# Substitutions in a minibinder against CIA30

The target was Complex I intermediate-associated protein 30 (CIA30) from Gammaproteobacteria, possibly a single domain of it. Its site combined strands, loops and a short helical turn, with hydrophobic side chains alongside several arginines.

Target sequence: METSFKEIALIDDFSREEKASNGHSWHYVSDTVMGGISQGSAHHGEKQGTAALMLKGTVSLENNGGFIQAALDLASSGSFLDATGATGIAVSLCGDGQDYAINLRTAHTHRPWQSYRCALQSRVTWKTHYLPFACFEAHRIEQPLDISHLRRIGVIAIGRPGPARVALSRLALYRDGSSG

Starting minibinder, 72 residues: DDDDEDEDREFLLRMVKNLEKNLEKNPDNSHLGPEELKQLMKYAKSFRDHKDGFSDSKPDVKKLFKFLYEIF

Folding the sequences together gives this model.
Amino acid sequence: METSFKEIALIDDFSREEKASNGHSWHYVSDTVMGGISQGSAHHGEKQGTAALMLKGTVSLENNGGFIQAALDLASSGSFLDATGATGIAVSLCGDGQDYAINLRTAHTHRPWQSYRCALQSRVTWKTHYLPFACFEAHRIEQPLDISHLRRIGVIAIGRPGPARVALSRLALYRDGSSG
Amino acid sequence: DDDDEDEDREFLLRMVKNLEKNLEKNPDNSHLGPEELKQLMKYAKSFRDHKDGFSDSKPDVKKLFKFLYEIF
């Protein structure tokens, strides 16, 4: 089977630490703001010669916790990224072989426990993953994923205790080469 | 369903209880700055102390969710 994927909009190539390519900034967030005790950080650096953002820490399920995340606004407050026409998210990722997820929030995710997630298995070397929007699963929300009103994207380690270590070097919207 | 509202309320009550427990023992474990943490705790205590039911229109609930909306 022959597939072609075309990157159609850059979100971040991690070439700058102060601002992503979309003009917004990455931030670390964890379950501690909801009473959990996971520990970690997100910081820019290089991994295997490539500029990257590293999410690193230890996930704990205690106190109804269980995640660490690095997150990026996709639009200014009160506005949304319209991804109509894109097939999904292209992410270049290098980790520790464990599963991670790309997390999306929309205009409809009014609660901190609501999101849409697409899981992926990391490799210990760089790999680009193409995650169709159709593969994002809703968590604690009834609305289907509204790709015309995206507000935030993140890489998240969630649901298992123990060490987490994963790096990102590129995020973009992509379109597959299907007819139409 | 009305059960979803009750579930959200119980989630928030557990979150607030665990947040107070966590920060009492380990105030430096938060990734928030001191003023952000103080504001989160103020909103959480105000939510817990309310005797009214869960509602998005209540000022304490709105402030807590707006705070969480901006960081999640």
């Amino acid at each position: 089977m022959e597939t072609s994927f075309k990157e159609i909009a850059l979100i971040d190539d991690f070439s700058r630490e102060e601002k992503a390519s979309n003009g917004h900034s990455w931030h670390y967030v964890s379950d501690t703001v909801m009473g959990g005790i996971s520990q970690g950080s997100a910081h820019h650096g290089e991994k295997q010669g490539t500029a990257a953002l590293m999410l690193k820490g230890t996930v704990s399920l205690e106190n109804n916790g269980g995640f660490i995340q690095a997150a990026l606004d996709l639009a200014s407050s009160g506005s949304f990224l319209d991804a109509t026409g894109a097939t999904g998210i292209a992410v270049s990722l290098c980790g520790d072989g464990q599963d991670y997820a790309i997390n999306l929030r929309t205009a409809h995710t009014h609660r901190p426990w609501q999101s849409y997630r697409c899981a992926l298995q990391s490799r210990v070397t760089w790999k680009t993953h193409y995650l169709p929007f159709a593969c994002f699963e809703a968590h604690r929300i009834e609305q289907p994923l509204d790709i015309s009103h995206l507000r935030r994207i993140g890489v998240i380690a969630i649901g298992r205790p123990g060490p987490a270590r994963v790096a990102l070097s590129r995020l973009a919207l992509y379109r597959d080469g299907s007819s139409g | 369903d009305d059960d979803d509202e009750d579930e959200d309320r119980e989630f928030l009550l557990r979150m607030v209880k665990n947040l107070e427990k966590n920060l009492e023992k380990n105030p430096d474990n938060s990734h928030l700055g001191p003023e952000e943490l103080k504001q989160l705790m103020k909103y959480a205590k105000s939510f817990r102390d309310h005797k009214d039911g869960f509602s998005d229109s209540k000022p304490d609930v709105k402030k807590l969710f707006k705070f969480l909306y901006e960081i999640f």

All structures and binding changes here were computed, not measured in the lab. Each variant was made from, and compared with, the best design so far, called the parent. Substitution positions always refer to the binder.

## L to F at position 19, E to A at position 70

Applied to this binder, the pair was predicted to be detrimental to binding. L19, in helix 1, had rested against target V33 and G35, while E70, in helix 3, had hydrogen-bonded to target R152 through its backbone. The variant could not be placed reliably, leaving each substitution's role unknown.

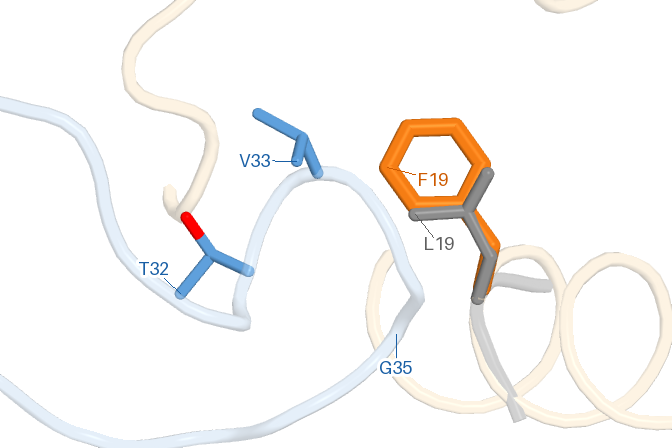
L to F at position 19 near target T32, V33 and G35, with the old side chain gray, the new one orange and target residues blue. Throughout, dashed lines are the polar contacts of just the one model drawn; only those that persist from model to model count as bonds in the text.

## D to Y at position 8, H to M at position 31

As far as predicted binding went, these substitutions were detrimental. D8, in helix 1, had formed a salt bridge with target R111 and touched W113. The loop residue H31 had hydrogen-bonded to the backbone of target Y28 and S30. No dependable complex emerged, perhaps because tyrosine lacks the charge and methionine is a poor hydrogen bonder.

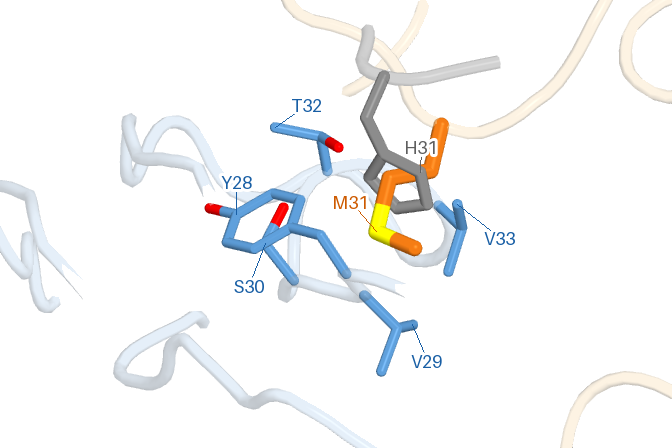
H to M at position 31, laid onto the parent's pose, near target Y28, V29, S30 and V33.

## D to F at position 8, R to F at position 14

Once both phenylalanines were introduced, the modelled interaction was undermined. The binder's placement became uncertain. R14, in helix 1, had only grazed target N64, so losing the charge opposite target R111 seemed the likelier cause, though neither substitution was tested alone.

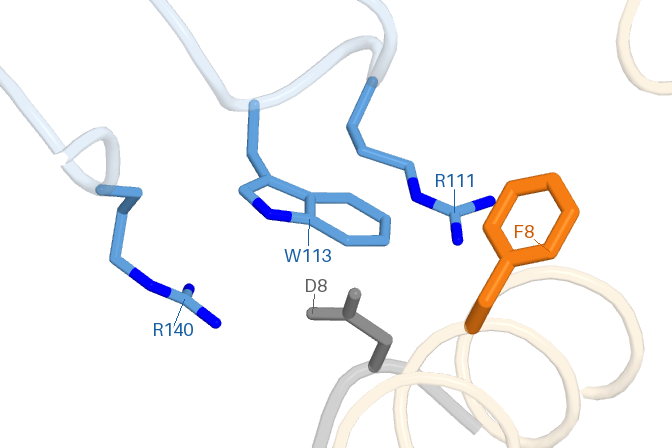
D to F at position 8 near target R111, W113 and R140.

## R to Q at position 14, F to Q at position 65

In this model, the two glutamines appeared to leave the binder worse at binding. F65, in helix 3, had lain against target R111, P112 and W113, a surface suited to an aromatic ring. Losing that ring plausibly mattered more than changing the peripheral R14, but there was no trustworthy structure to check.

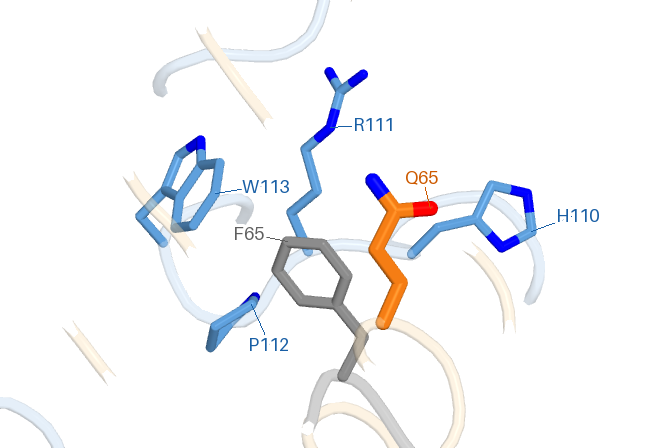
F to Q at position 65 near target R111, P112 and W113.

## L to V at position 68

This substitution was predicted to be detrimental to binding. L68, in helix 3, had reached target P112, and the variant found no settled position. Valine is shorter and less comfortable in helices, so either reach or helix stability may have suffered.

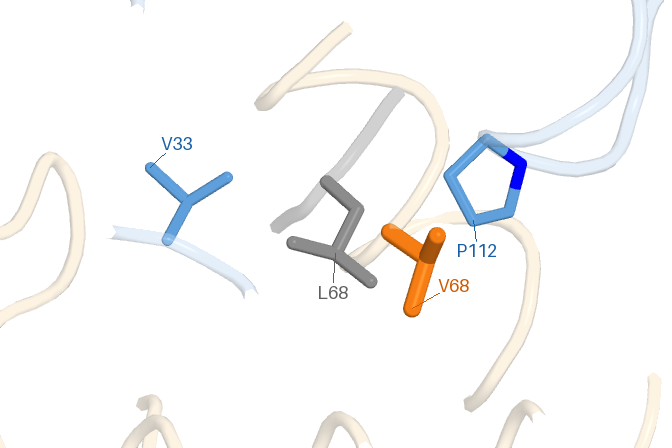
L to V at position 68 near target V33 and P112.

## L to I at position 40, F to E at position 72

For predicted binding, this combination was detrimental. L40, in helix 2, had touched target V33. The C-terminal F72 had sat among target V29, V33, M34, F67, R105 and P112. A carboxylate would probably be costly in that mostly hydrophobic pocket, although the arrangement was unresolved and isoleucine may have contributed.

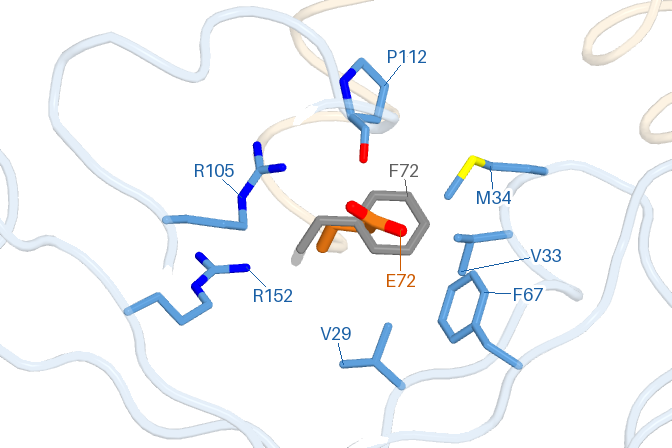
F to E at position 72 near target V29, V33, M34, F67, R105 and P112.

## R to I at position 14, L to F at position 19

With these substitutions made, the computed interaction was undermined. No reliable binding mode remained. Both variants carrying F19 had now lost ground, suggesting that a ring fitted poorly against target V33 and G35, though each carried a second substitution.

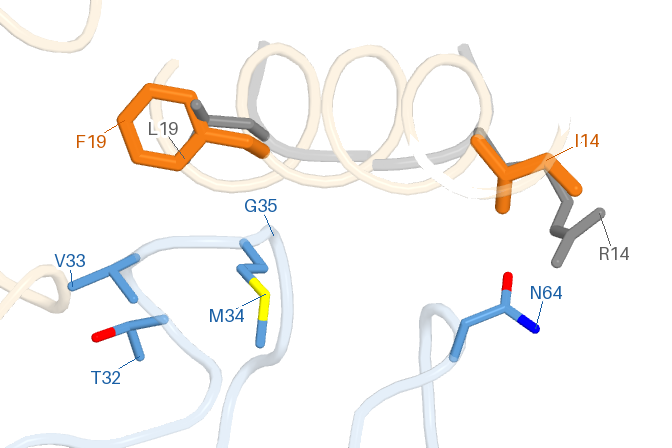
L to F at position 19 and R to I at position 14 near target V33, G35 and N64.

## F to L at position 72

In this model, leucine appeared to leave the binder far better at binding. L72 kept the contacts with target V29, V33, M34, F67 and P112 and the backbone hydrogen bond to R105, but lost the one to R152. Binder L68 gained contact with target V33 and binder E70 bonded to target S77, while binder E7 lost its salt bridge to target R140.

A smaller, still hydrophobic side chain may have let the C-terminal end seat more comfortably. This variant became the parent.

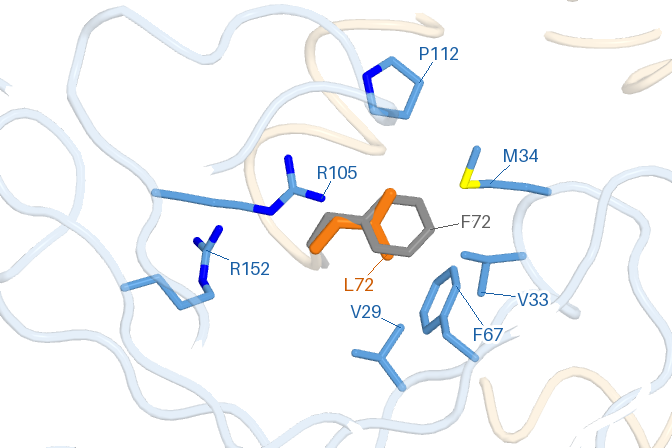
F to L at position 72 near target V29, V33, M34, F67 and P112.

## M to S at position 15, L to R at position 19

Applied to the new parent, this pair was predicted to be strongly detrimental to binding. M15 and L19, a helical turn apart, had together covered target V33, M34 and G35. A small polar residue and a charged one probably removed that hydrophobic cover, and the complex was left ill-defined.

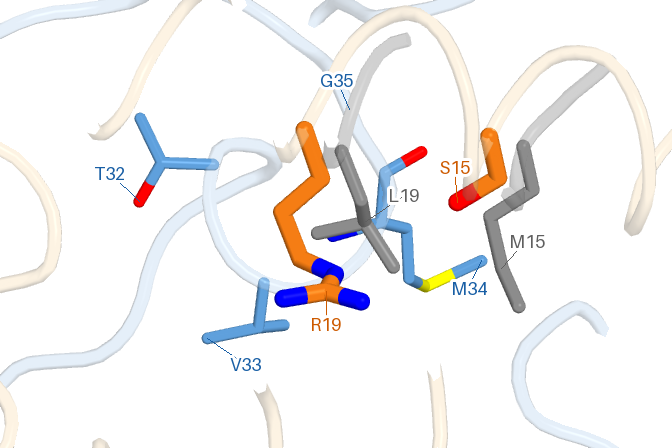
L to R at position 19 and M to S at position 15 near target V33, M34 and G35.

## Y to N at position 69

As far as predicted binding went, asparagine was neutral. Y69, in helix 3, had leaned on target T109, H110 and R151, with hydrogen bonds to R151 and R152. N69 kept only its backbone bond to R152 but added a hydrogen bond to target R105, and binder E70 formed a salt bridge with target R151. These polar gains may have offset the missing ring. The parent was retained.

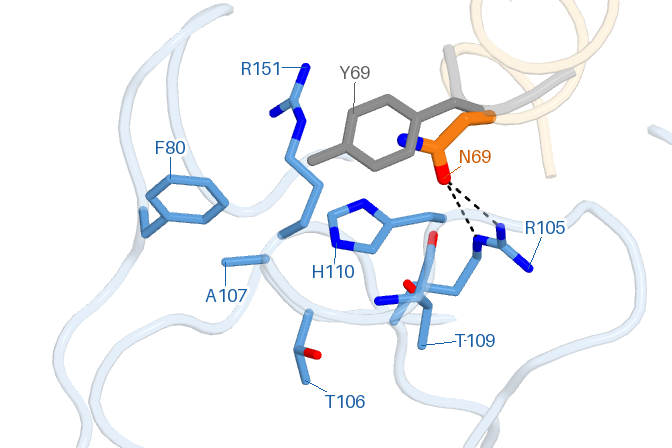
Y to N at position 69 near target R105, T109, H110 and R151.

## N to Y at position 29, Y to W at position 69

Once these larger aromatics were in place, the modelled interaction was severely undermined. N29, in a loop, had hydrogen-bonded to target T32 through its backbone. Tyrosine may have disturbed that loop, or tryptophan may have crowded target H110 and R151. Without a credible structure, the two could not be separated.

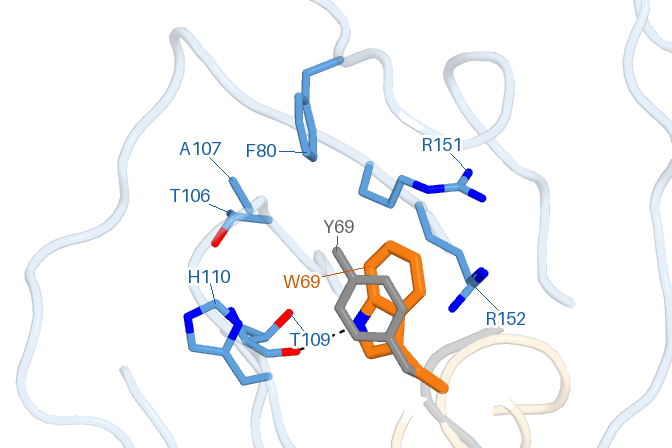
Y to W at position 69 near target T109, H110, R151 and R152.

## M to R at position 15, L to G at position 19

In this model, the pair appeared to leave the binder far worse at binding. R15 still touched target M34 and added hydrogen bonds to the backbone of M34 and N64. G19, however, merely brushed target T32 and G35, and binder F11 lost contact with target M34. The new bonds evidently did not compensate for the lost hydrophobic contact, and glycine may also have loosened helix 1.

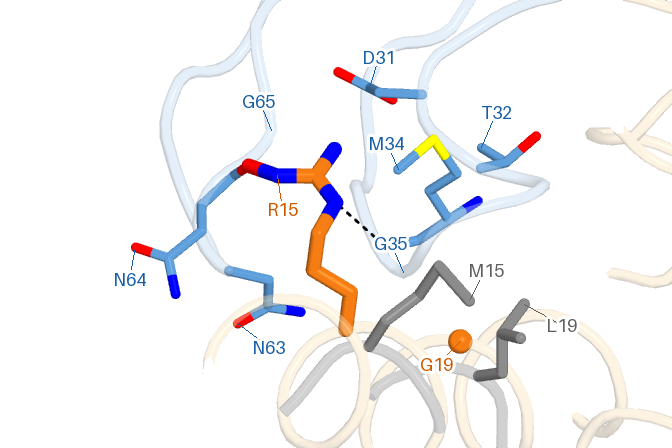
M to R at position 15 and L to G at position 19 near target T32, M34, G35 and N64.

## L to F at position 68, Y to V at position 69

Together, these substitutions were predicted to be detrimental to binding. F68 touched target V33 and P112, as leucine had. V69 kept target H110 and the backbone bond to R152 but lost T109 and R151. Unlike asparagine, valine offered no polar replacement, which might explain the decline, though the bulkier F68 could share responsibility.

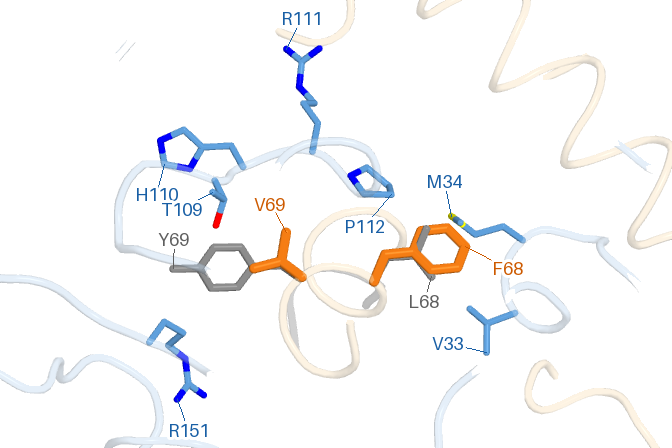
Y to V at position 69 and L to F at position 68 near target V33, H110, P112 and R151.

## H to S at position 31

For predicted binding, serine was highly beneficial. In the parent, H31 had touched target Y28 and hydrogen-bonded to the backbone of G40. S31 instead lay against target Y28 and V29 and bonded to target T32 and the backbone of target S30. Its small hydroxyl side chain probably let the loop nestle closer.

Elsewhere, binder F11 gained target P112 and binder L68 gained target M34, although binder D56 lost a salt bridge to target R111. This variant became the parent.

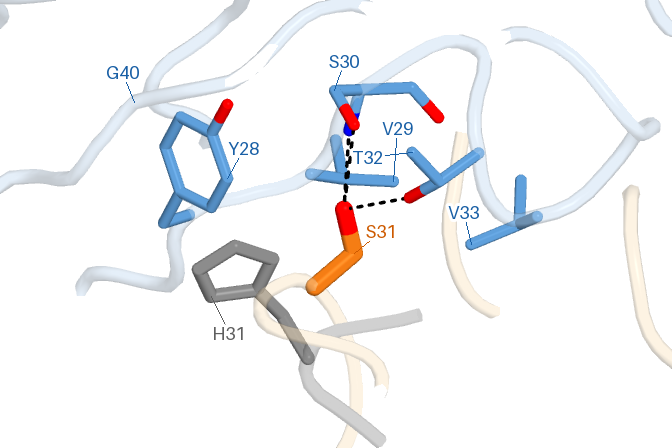
H to S at position 31 near target Y28, V29, S30, T32 and G40.

## S to D at position 30, E to A at position 70

Once this pair was added, the computed interaction was strengthened. The binder's loop residue S30 had made no consistent contact, whereas D30 hydrogen-bonded to target Y28, S30 and T32 and the backbone of G40. A carboxylate suits such a cluster of donors. A70 simply kept the backbone bond to target R152, so aspartate was the likelier contributor, though it was not tested alone. Both substitutions were carried forward.

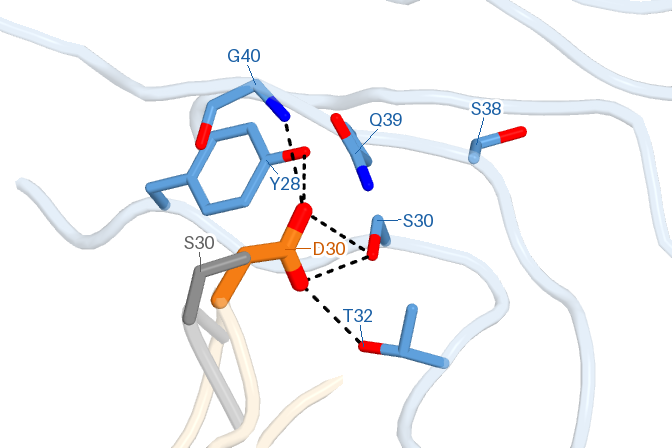
S to D at position 30 near target Y28, S30, T32 and G40.

## L to Q at position 68

In this model, glutamine appeared to leave the binder far worse at binding. L68 had lain against target V33, M34 and P112. Q68 kept P112 but traded the other contacts for a hydrogen bond to the V33 backbone, and binder D8 lost its salt bridge to target R111. A polar amide was probably a poor match for this hydrophobic patch, and the parent stood.

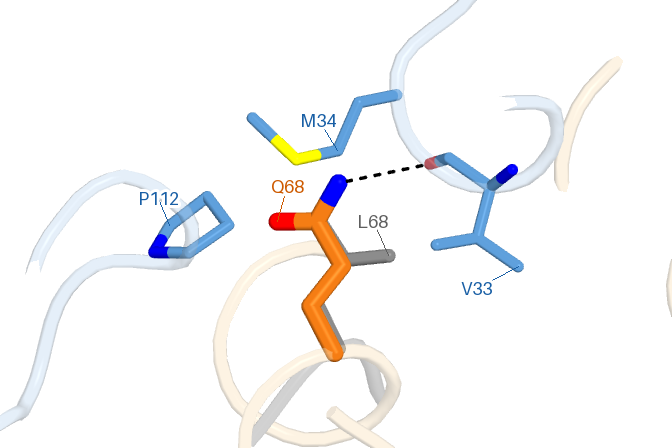
L to Q at position 68 near target V33, M34 and P112.

## What the predictions favor

The best design, predicted to bind far better than the start and with a confidently modelled interface, carried S to D at position 30, H to S at position 31, E to A at position 70 and F to L at position 72.

Its sequence: DDDDEDEDREFLLRMVKNLEKNLEKNPDNDSLGPEELKQLMKYAKSFRDHKDGFSDSKPDVKKLFKFLYAIL

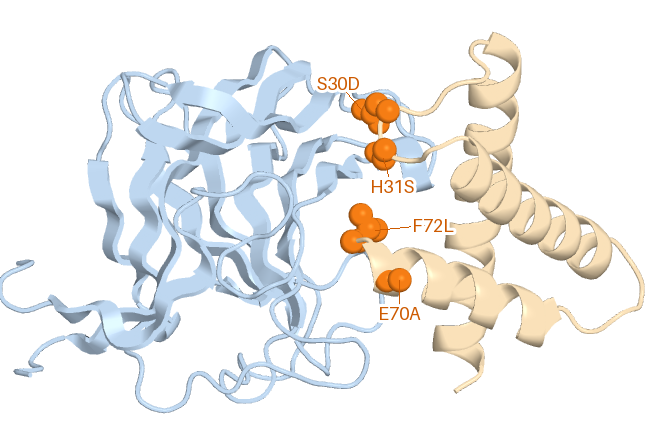
The whole final complex, with the target pale blue, the binder pale orange and side chains that differ from the start as orange spheres.

The predictions favor hydrophobic cover over target V33, M34 and P112, supplied by binder F11, M15, L19, F65, L68 and L72. Size appears to matter: leucine outperformed phenylalanine at position 72, and valine and glutamine at position 68.

Beside target Y28, S30 and T32, they favor short polar side chains, namely serine at binder position 31 and probably aspartate at position 30. Position 69 accepted tyrosine or asparagine, both capable of hydrogen bonding, while position 70 held target R152 through its backbone and needed no charge.

They argue against polar or charged residues on the hydrophobic patch. More tentatively, since the evidence came from paired substitutions, they also discourage replacing L19, putting tryptophan at position 69, or removing the negative charge of binder D8 opposite target R111.